Mutations in a minibinder against a bacterial transferase hexapeptide repeat protein

The binder covers a target surface made of strands, their adjoining loops and a neighboring helix. The strands and loops present aromatic and aliphatic side chains alongside exposed backbone, while the helix carries several charges. All structures and binding outcomes here come from computation, and none has been measured.

Target sequence: MEKTYYQAPTAAVLGDVELGDGVSVWFSSVVRGDENRIKIGNQTNIQENCTVHVEEGHPVLVGERVTVGHNTILHGCTIGDETMIGMGSIIMNGAEIGTHCFIGAGSLVTEGTVIPDGSLAFGRPAKVVRPVTEVEIRHIRESSRYYVETAQNHLIEKKS

Starting design, a 64-residue binder with three helices: MYKDLTEKEKKELRDEYGDPEYRAYLDEQEEYAKAAGDPRYENFIRFLKEVGQELFEEEEKEEQ

Here is the predicted structure of the unmutated complex.
């Protein structure tokens, strides 16, 4: 059975990991489900140099059409559908980020923090500052679409 | 960049731009995008800044 997701040559995906259709895992990223499970929903992108890791009691569950920006750490957290995790962010054990959220680049979401659905949050530590806007949600959807298409081009080139 | 903005979207962009903390956030976001070489995110942030400023300035003129 052929893969329905893209894994860049320099990415490592190890252990108990489920990658949905249209998922992409980009260069130098490590997705390591050794102490618990990792699930990445359809059409989600894990950009370059990300670490996705778990520990006992803290799986990683990422929804559909999520963008995980460059150099992000996801450690034992849950992320809802159609959410943007801005580049350079750190999302720690037990953090729960809802659906339709926009987490600004460079944010630290501390252990056990709950960011409700539809929130714009940023900072170190990240704080919810307002509801996410329709333009922000459109950007998230366009980002997902872009990465699905770009990854598909890599899959075609790899086969030929 | 984003075509066919609704009136709700215009209001959101205008109102947000009026907040100096948000403007500082946008400046920081643009710097992250430049450092990473991410033109798609950079273009999005510039759109928020440019259109928000334009709409905000239009409202101020109408109030005079």
């Amino acid at each position: 059975m052929e893969k329905t997701y893209y894994q860049a040559p320099t990415a490592a995906v190890l252990g108990d990991v489920e990658l949905g259709d249209g998922v992409s895992v980009w260069f130098s990223s490590v997705v390591r489900g050794d102490e618990n499970r990792i699930k990445i929903g359809n059409q989600t992108n894990i950009q370059e140099n990300c670490t996705v890791h778990v520990e006992e009691g803290h799986p990683v569950l990422v929804g559909e059409r999520v963008t995980v920006g460059h150099n992000t750490i996801l450690h034992g957290c849950t992320i809802g559908d159609e959410t943007m995790i801005g580049m350079g962010s750190i999302i720690m054990n037990g953090a729960e980020i809802g659906t339709h959220c926009f987490i600004g680049a460079g944010s630290l979401v501390t252990e056990g923090t709950v960011i409700p659905d539809g929130s714009l949050a940023f900072g170190r530590p990240a704080k919810v500052v307002r509801p996410v806007t329709e333009v922000e949600i459109r950007h998230i959807r366009e980002s997902s679409r872009y990465y699905v298409e770009t990854a598909q081009n890599h899959l075609i080139e790899k086969k030929s | 960049m984003y075509k066919d903005l609704t009136e709700k979207e215009k209001k959101e962009l205008r109102d947000e731009y009026g907040d100096p903390e948000y403007r500082a956030y946008l400046d920081e976001q643009e710097e992250y995008a430049k450092a990473a070489g991410d033109p798609r995110y950079e273009n999005f942030i510039r759109f928020l800044k440019e259109v928000g400023q334009e709409l905000f300035e239009e409202e101020e003129k109408e109030e005079q």

Trial 1. D4S and Y32M are made together. The binder's loop residue Asp4 grazes target Arg138, while Tyr32, in helix 2, rests on target Met87, Ala105 and Gly106. With these mutations, affinity for the target will probably decrease. Ser4 hydrogen-bonds to Arg138, but Met32 keeps only Ala105 and Gly106. A flexible chain may cover this patch less well than a ring, although the two effects cannot be separated.

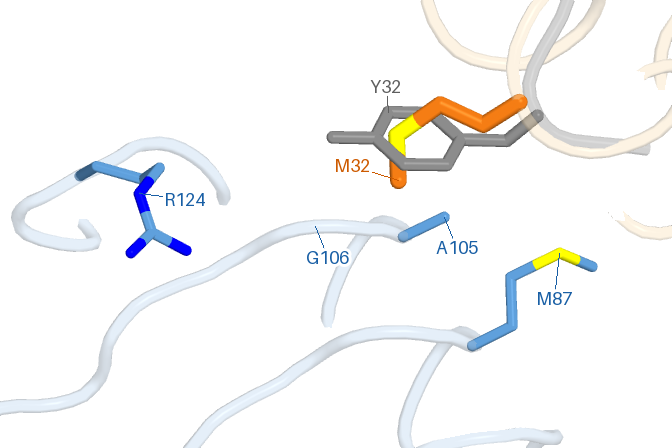
Y32M beside target Met87, Ala105, Gly106 and Arg124, with the old side chain gray, the new one orange and target residues blue, as in all close-ups. These views use one predicted model apiece and draw its polar contacts as dashes; the text follows the consensus of the predictions, so the two can differ.

Trial 2. Y25F alters a helix 2 ring lying against target Gly104 and Phe122. It comes with D38Y, at a loop aspartate that touches target Met87 and hydrogen-bonds to His70. The interface is predicted to become weaker. Phe25 adds target Phe102 and Leu120, but Tyr38 loses the hydrogen bond, and binder Ala36 leaves Met87. Disruption around the loop may outweigh the extra nonpolar contact.

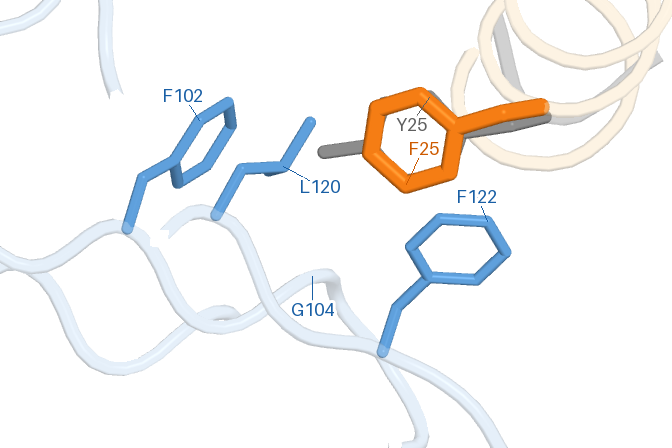
Y25F with target Phe102, Gly104, Leu120 and Phe122.

Trial 3. E9K reverses a charge in helix 1, where the binder's Glu9 forms a salt bridge with target Arg138 and lies against Val135 and the like-charged Glu134. In the model, this is a major setback for binding. No reliable bound arrangement emerges. Lysine might suit Glu134, but exchanging attraction to Arg138 for repulsion probably matters more.

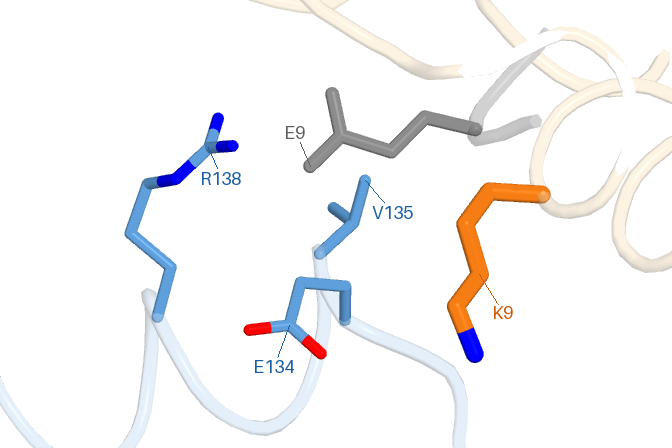
E9K with target Glu134, Val135 and Arg138.

Trial 4. Y41K replaces a helix 3 tyrosine that sits against target Met87 and Phe102. The Y41K form is predicted to perform worse than the running best, still the starting design. Lys41 retains Met87 but loses Phe102. The likely cost is trading contact between aromatic rings for a charge beside a nonpolar patch.

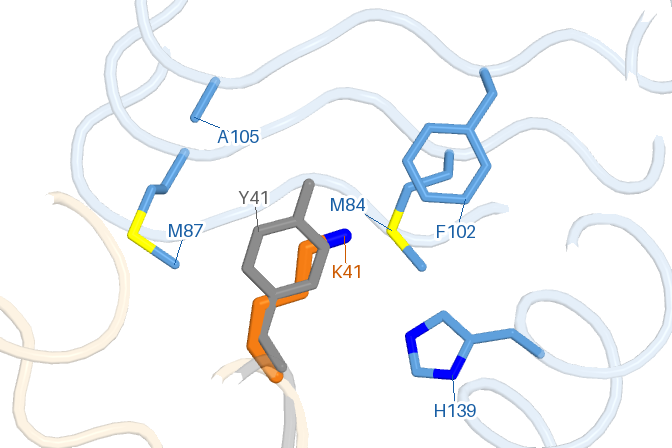
Y41K with target Met84, Met87, Phe102, Ala105 and His139.

Trial 5. Y25W enlarges the binder ring that meets target Gly104 and Phe122. Following this mutation, modelled binding is enhanced, and the design becomes the running best. Trp25 keeps both contacts and reaches target Leu120, while binder Tyr22 loses its hydrogen bond to target Arg130. The broader ring plausibly covers more nonpolar surface in this pose.

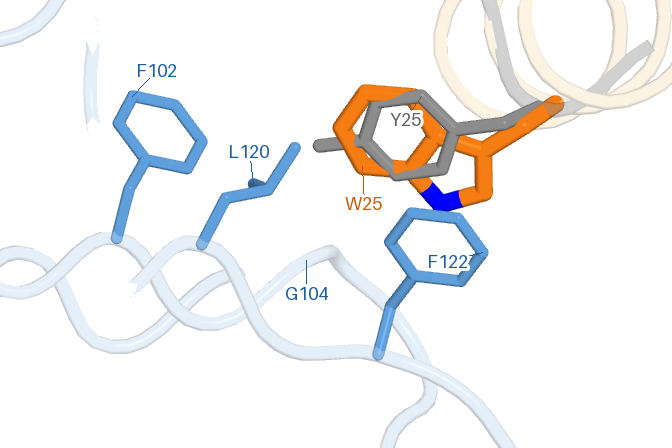
Y25W with target Phe102, Gly104, Leu120 and Phe122.

Trial 6. Y22L changes a helix 2 tyrosine that now only brushes target Arg130 and Glu136. In its presence, computed binding appears diminished, so Tyr22 stays. Leu22 gains target Phe122, but binder helix 1 loses contacts, including the hydrogen bond from Glu12 to the backbone of target Glu134. Binder Glu16 also comes near target Glu136. In this background, repulsion and a less well seated helix may cancel the local gain.

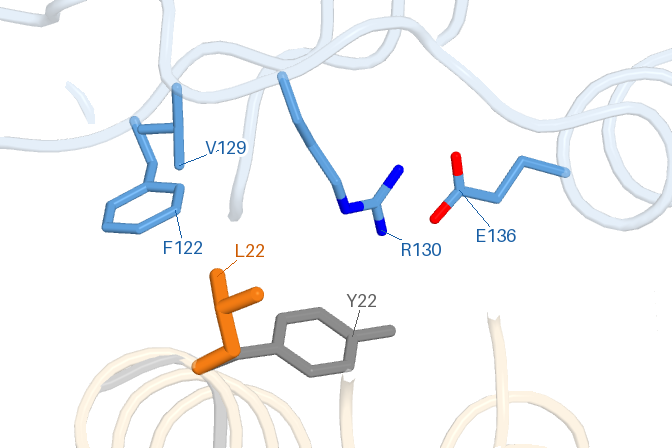
Y22L with target Phe122, Val129, Arg130 and Glu136.

Trial 7. E12G and Q29I replace two binder residues that hydrogen-bond to target backbone. Glu12, in helix 1, bonds to Glu134 and touches Thr133; Gln29, in helix 2, bonds to Ala105 and touches Gly104. With both mutations, affinity will probably fall sharply. The complex cannot be modelled with confidence. Neither replacement has a side chain able to form such bonds, and glycine may loosen the helix, so either could be responsible.

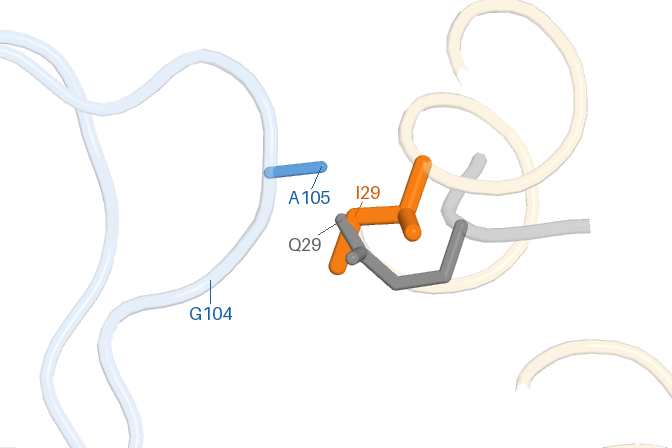
Q29I with target Gly104 and Ala105.

Trial 8. E16T shortens a helix 1 residue that forms a salt bridge with target Arg130. Under this mutation, the interface is expected to become stronger, and Thr16 joins Trp25 in the running best. Threonine still touches Arg130, and binder Leu13 now meets target Val135. The salt bridge is apparently dispensable, perhaps because a small neutral residue lets the helix settle better near the target's glutamates.

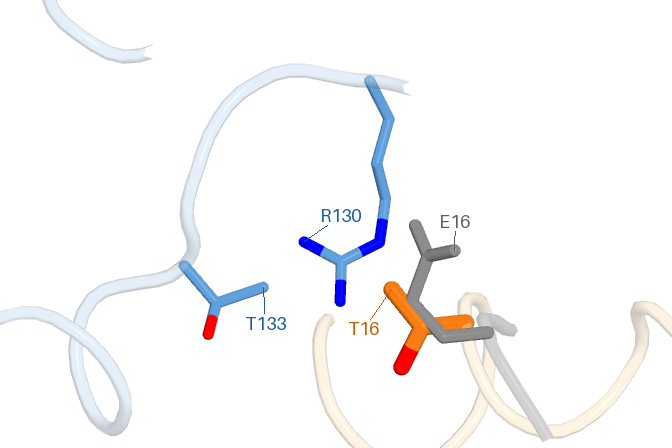
E16T with target Arg130 and Thr133.

Trial 9. Y32F removes the hydroxyl from the binder ring lying on target Met87, Ala105 and Gly106. The change is predicted to be neutral for binding and is not kept. Phe32 makes the same contacts, suggesting that the ring does the work here.

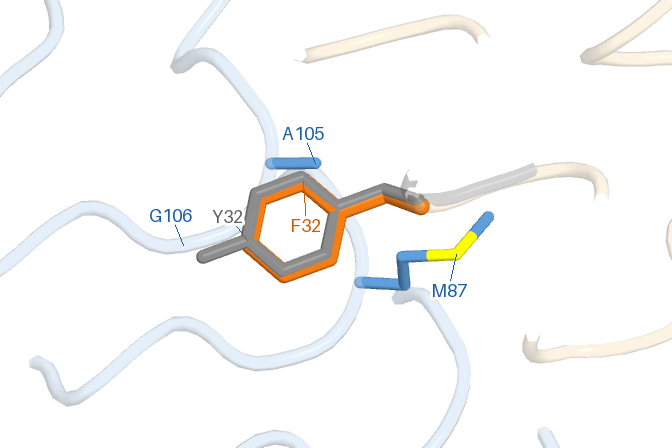
Y32F with target Met87, Ala105 and Gly106.

Trial 10. A33L enlarges a helix 2 alanine that skims target Met87, while R40F replaces a helix 3 arginine resting on target Tyr146. This form is predicted to perform far worse than the running best. It yields no dependable binding pose. Leucine may crowd a tight space, or a rigid ring may fit poorly where arginine lay, but the trial does not distinguish these explanations.

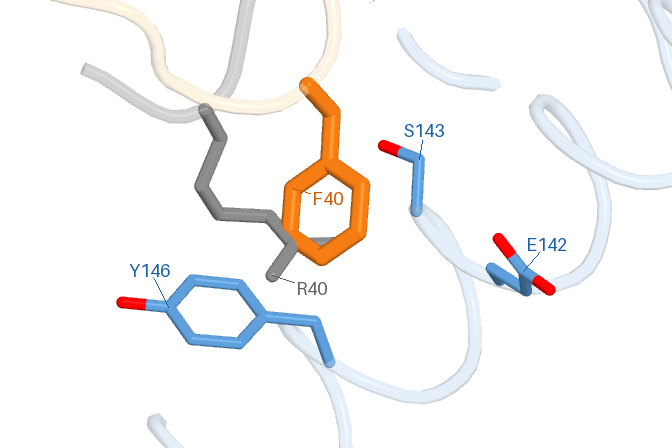
R40F with target Glu142, Ser143 and Tyr146.

Trial 11. Y32G removes the binder side chain covering target Met87, Ala105 and Gly106, and R40K exchanges the basic residue against target Tyr146. Following these mutations, computed binding is greatly reduced. Lys40 still reaches Tyr146, whereas Gly32 has only a glancing contact with Met87. Losing the ring, with glycine also destabilizing the helix, is the likelier cause, though neither mutation is tested alone.

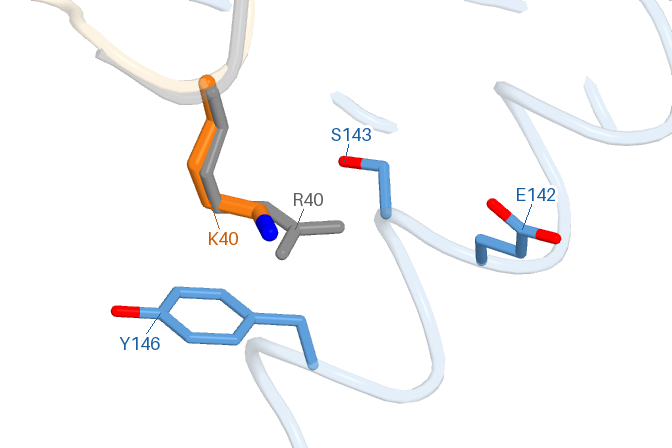
R40K with target Glu142, Ser143 and Tyr146.

Trial 12. W25N puts a small polar residue in place of the binder tryptophan spanning target Gly104, Leu120 and Phe122. Modelled binding appears essentially unaffected, and Trp25 is retained. Asn25 touches only Phe122, and the binder shifts. Its Lys8 loses a salt bridge to target Glu134, while its Leu5 gains Glu134 and Val135. The new pose may compensate for the missing ring, so tryptophan is not the only workable choice.

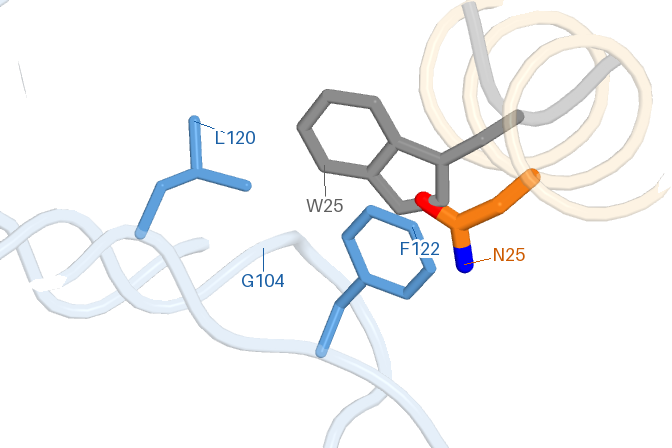
W25N with target Gly104, Leu120 and Phe122.

Trial 13. A33N is made alone, at the binder alanine on the edge of target Met87. Affinity will probably drop steeply. Asn33 has no more contact with Met87 than alanine did, but the pose moves: binder Lys8 and Glu9 leave target Glu134, and binder Asp4 pairs with target Arg138. A similar shift is tolerated in trial 12, so these contacts do not explain the size of the loss. Together with trial 10, the result hints that position 33 has little spare room.

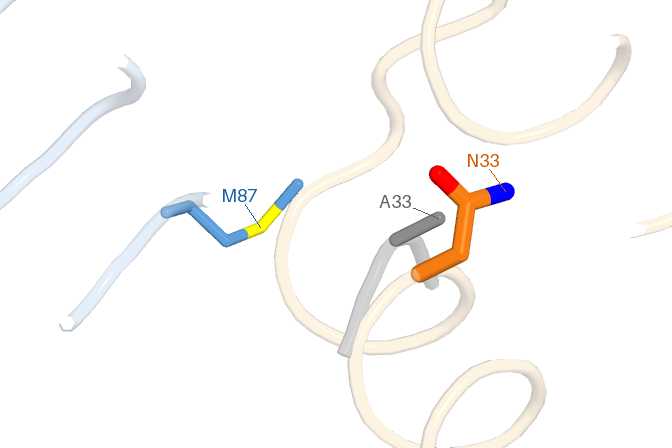
A33N with target Met87.

Trial 14. A36W adds bulk at a helix 2 alanine in contact with target Met87. The interface is predicted to become neither stronger nor weaker, and Ala36 remains. Trp36 keeps Met87 and extends to target Glu48, His70 and Asn71. There is room for the ring, but these polar neighbors may offer little reward for covering them.

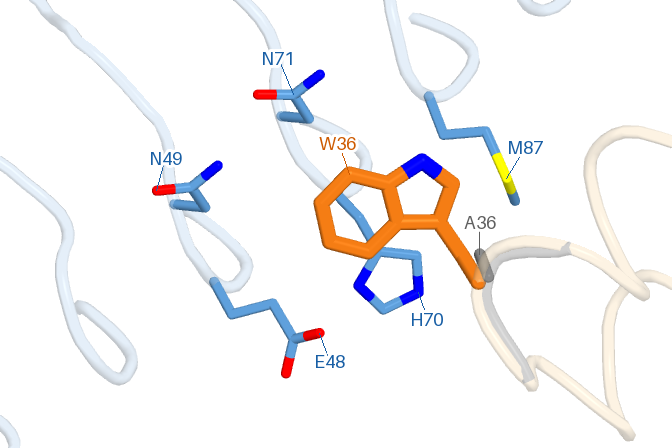
A36W with target Glu48, Asn49, His70, Asn71 and Met87.

Trial 15. Y22L and Y32F are combined in the binder carrying Thr16 and Trp25. Tyr22 lightly touches target Arg130 and Glu136, and Tyr32 covers target Met87, Ala105 and Gly106. The pair is a predicted improvement for binding and gives the new running best. Leu22 meets target Phe122, and Phe32 preserves the tyrosine's contacts. Binder Trp25 gains target Phe102, Thr16 hydrogen-bonds to target Arg130, and Met1 reaches target Glu142. Neither mutation helped alone, but Y22L was tried with Glu16 present. Thr16 cannot repel target Glu136, which may let the leucine pay off, although Phe32 could also contribute.

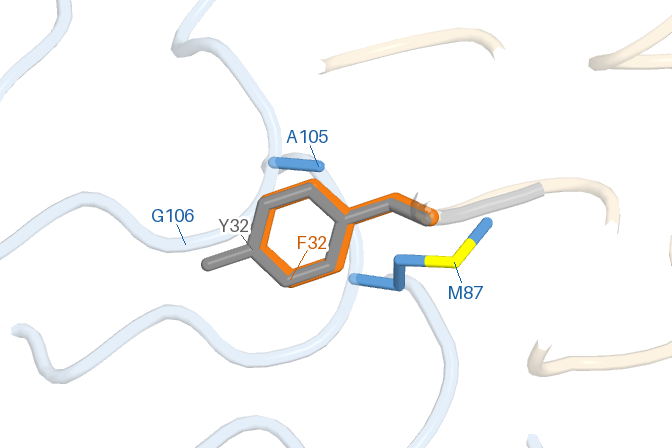
Y32F with target Met87, Ala105 and Gly106.

Trial 16. E42L replaces a helix 3 glutamate that has no consistent contact with the target. Predicted binding is on a par with the running best, which stays unchanged. Leu42 likewise stays clear of the target, probably explaining the indifference, and the contact between binder Met1 and target Glu142 lapses without evident cost.

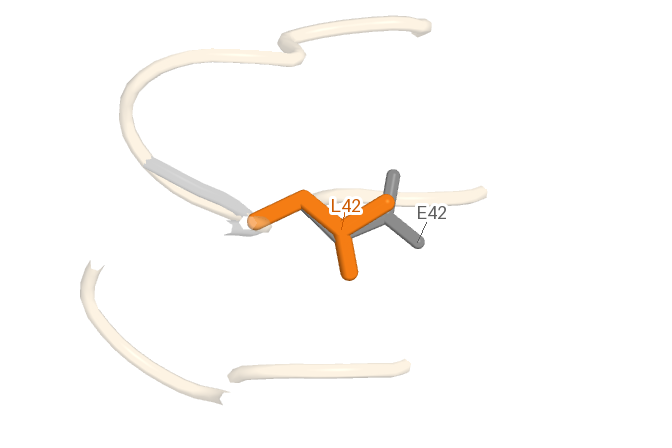
E42L, with no target residue close enough to be drawn.

The best design overall comes from trial 15 and carries E16T, Y22L, Y25W and Y32F. It is predicted to bind far better than the starting design, with a confidently modelled interface.

Final design: MYKDLTEKEKKELRDTYGDPELRAWLDEQEEFAKAAGDPRYENFIRFLKEVGQELFEEEEKEEQ

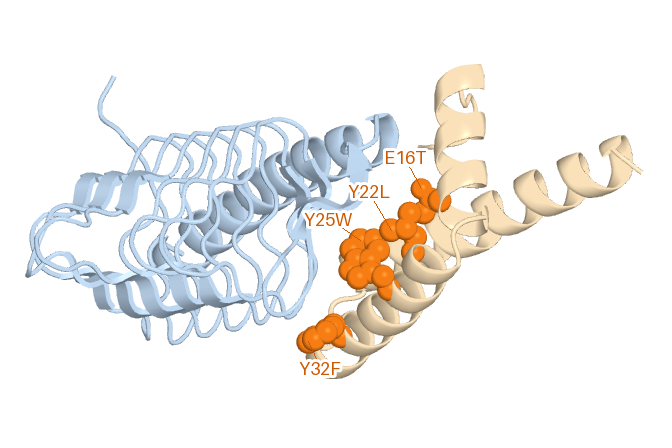
The final complex, with the target pale blue, the binder pale orange and side chains that differ from the start shown as orange spheres.

The predictions favor nonpolar coverage of the target's strands and loops. Binder positions 32 and 41 suit aromatic rings against target Met87, with the first also covering Ala105 and Gly106 and the second reaching Phe102. Tryptophan at 25 is preferred to tyrosine around target Leu120 and Phe122, though asparagine is tolerated in another pose. Leucine at 22 is favored only in the company of Thr16 and Phe32.

Around this core, the predictions favor an acidic residue at binder position 9 facing target Arg138, and threonine over glutamate at 16 beside target Arg130. The best design also keeps Glu12 and Gln29 bonded to target backbone, Asp38 bonded to target His70 and Arg40 against target Tyr146, although these were changed only in paired mutations. The models argue against lysine at 9 or 41 and, less directly, against losing the ring at 32 or enlarging Ala33. Extra bulk at 36 and a nonpolar residue at 42 bring no predicted benefit.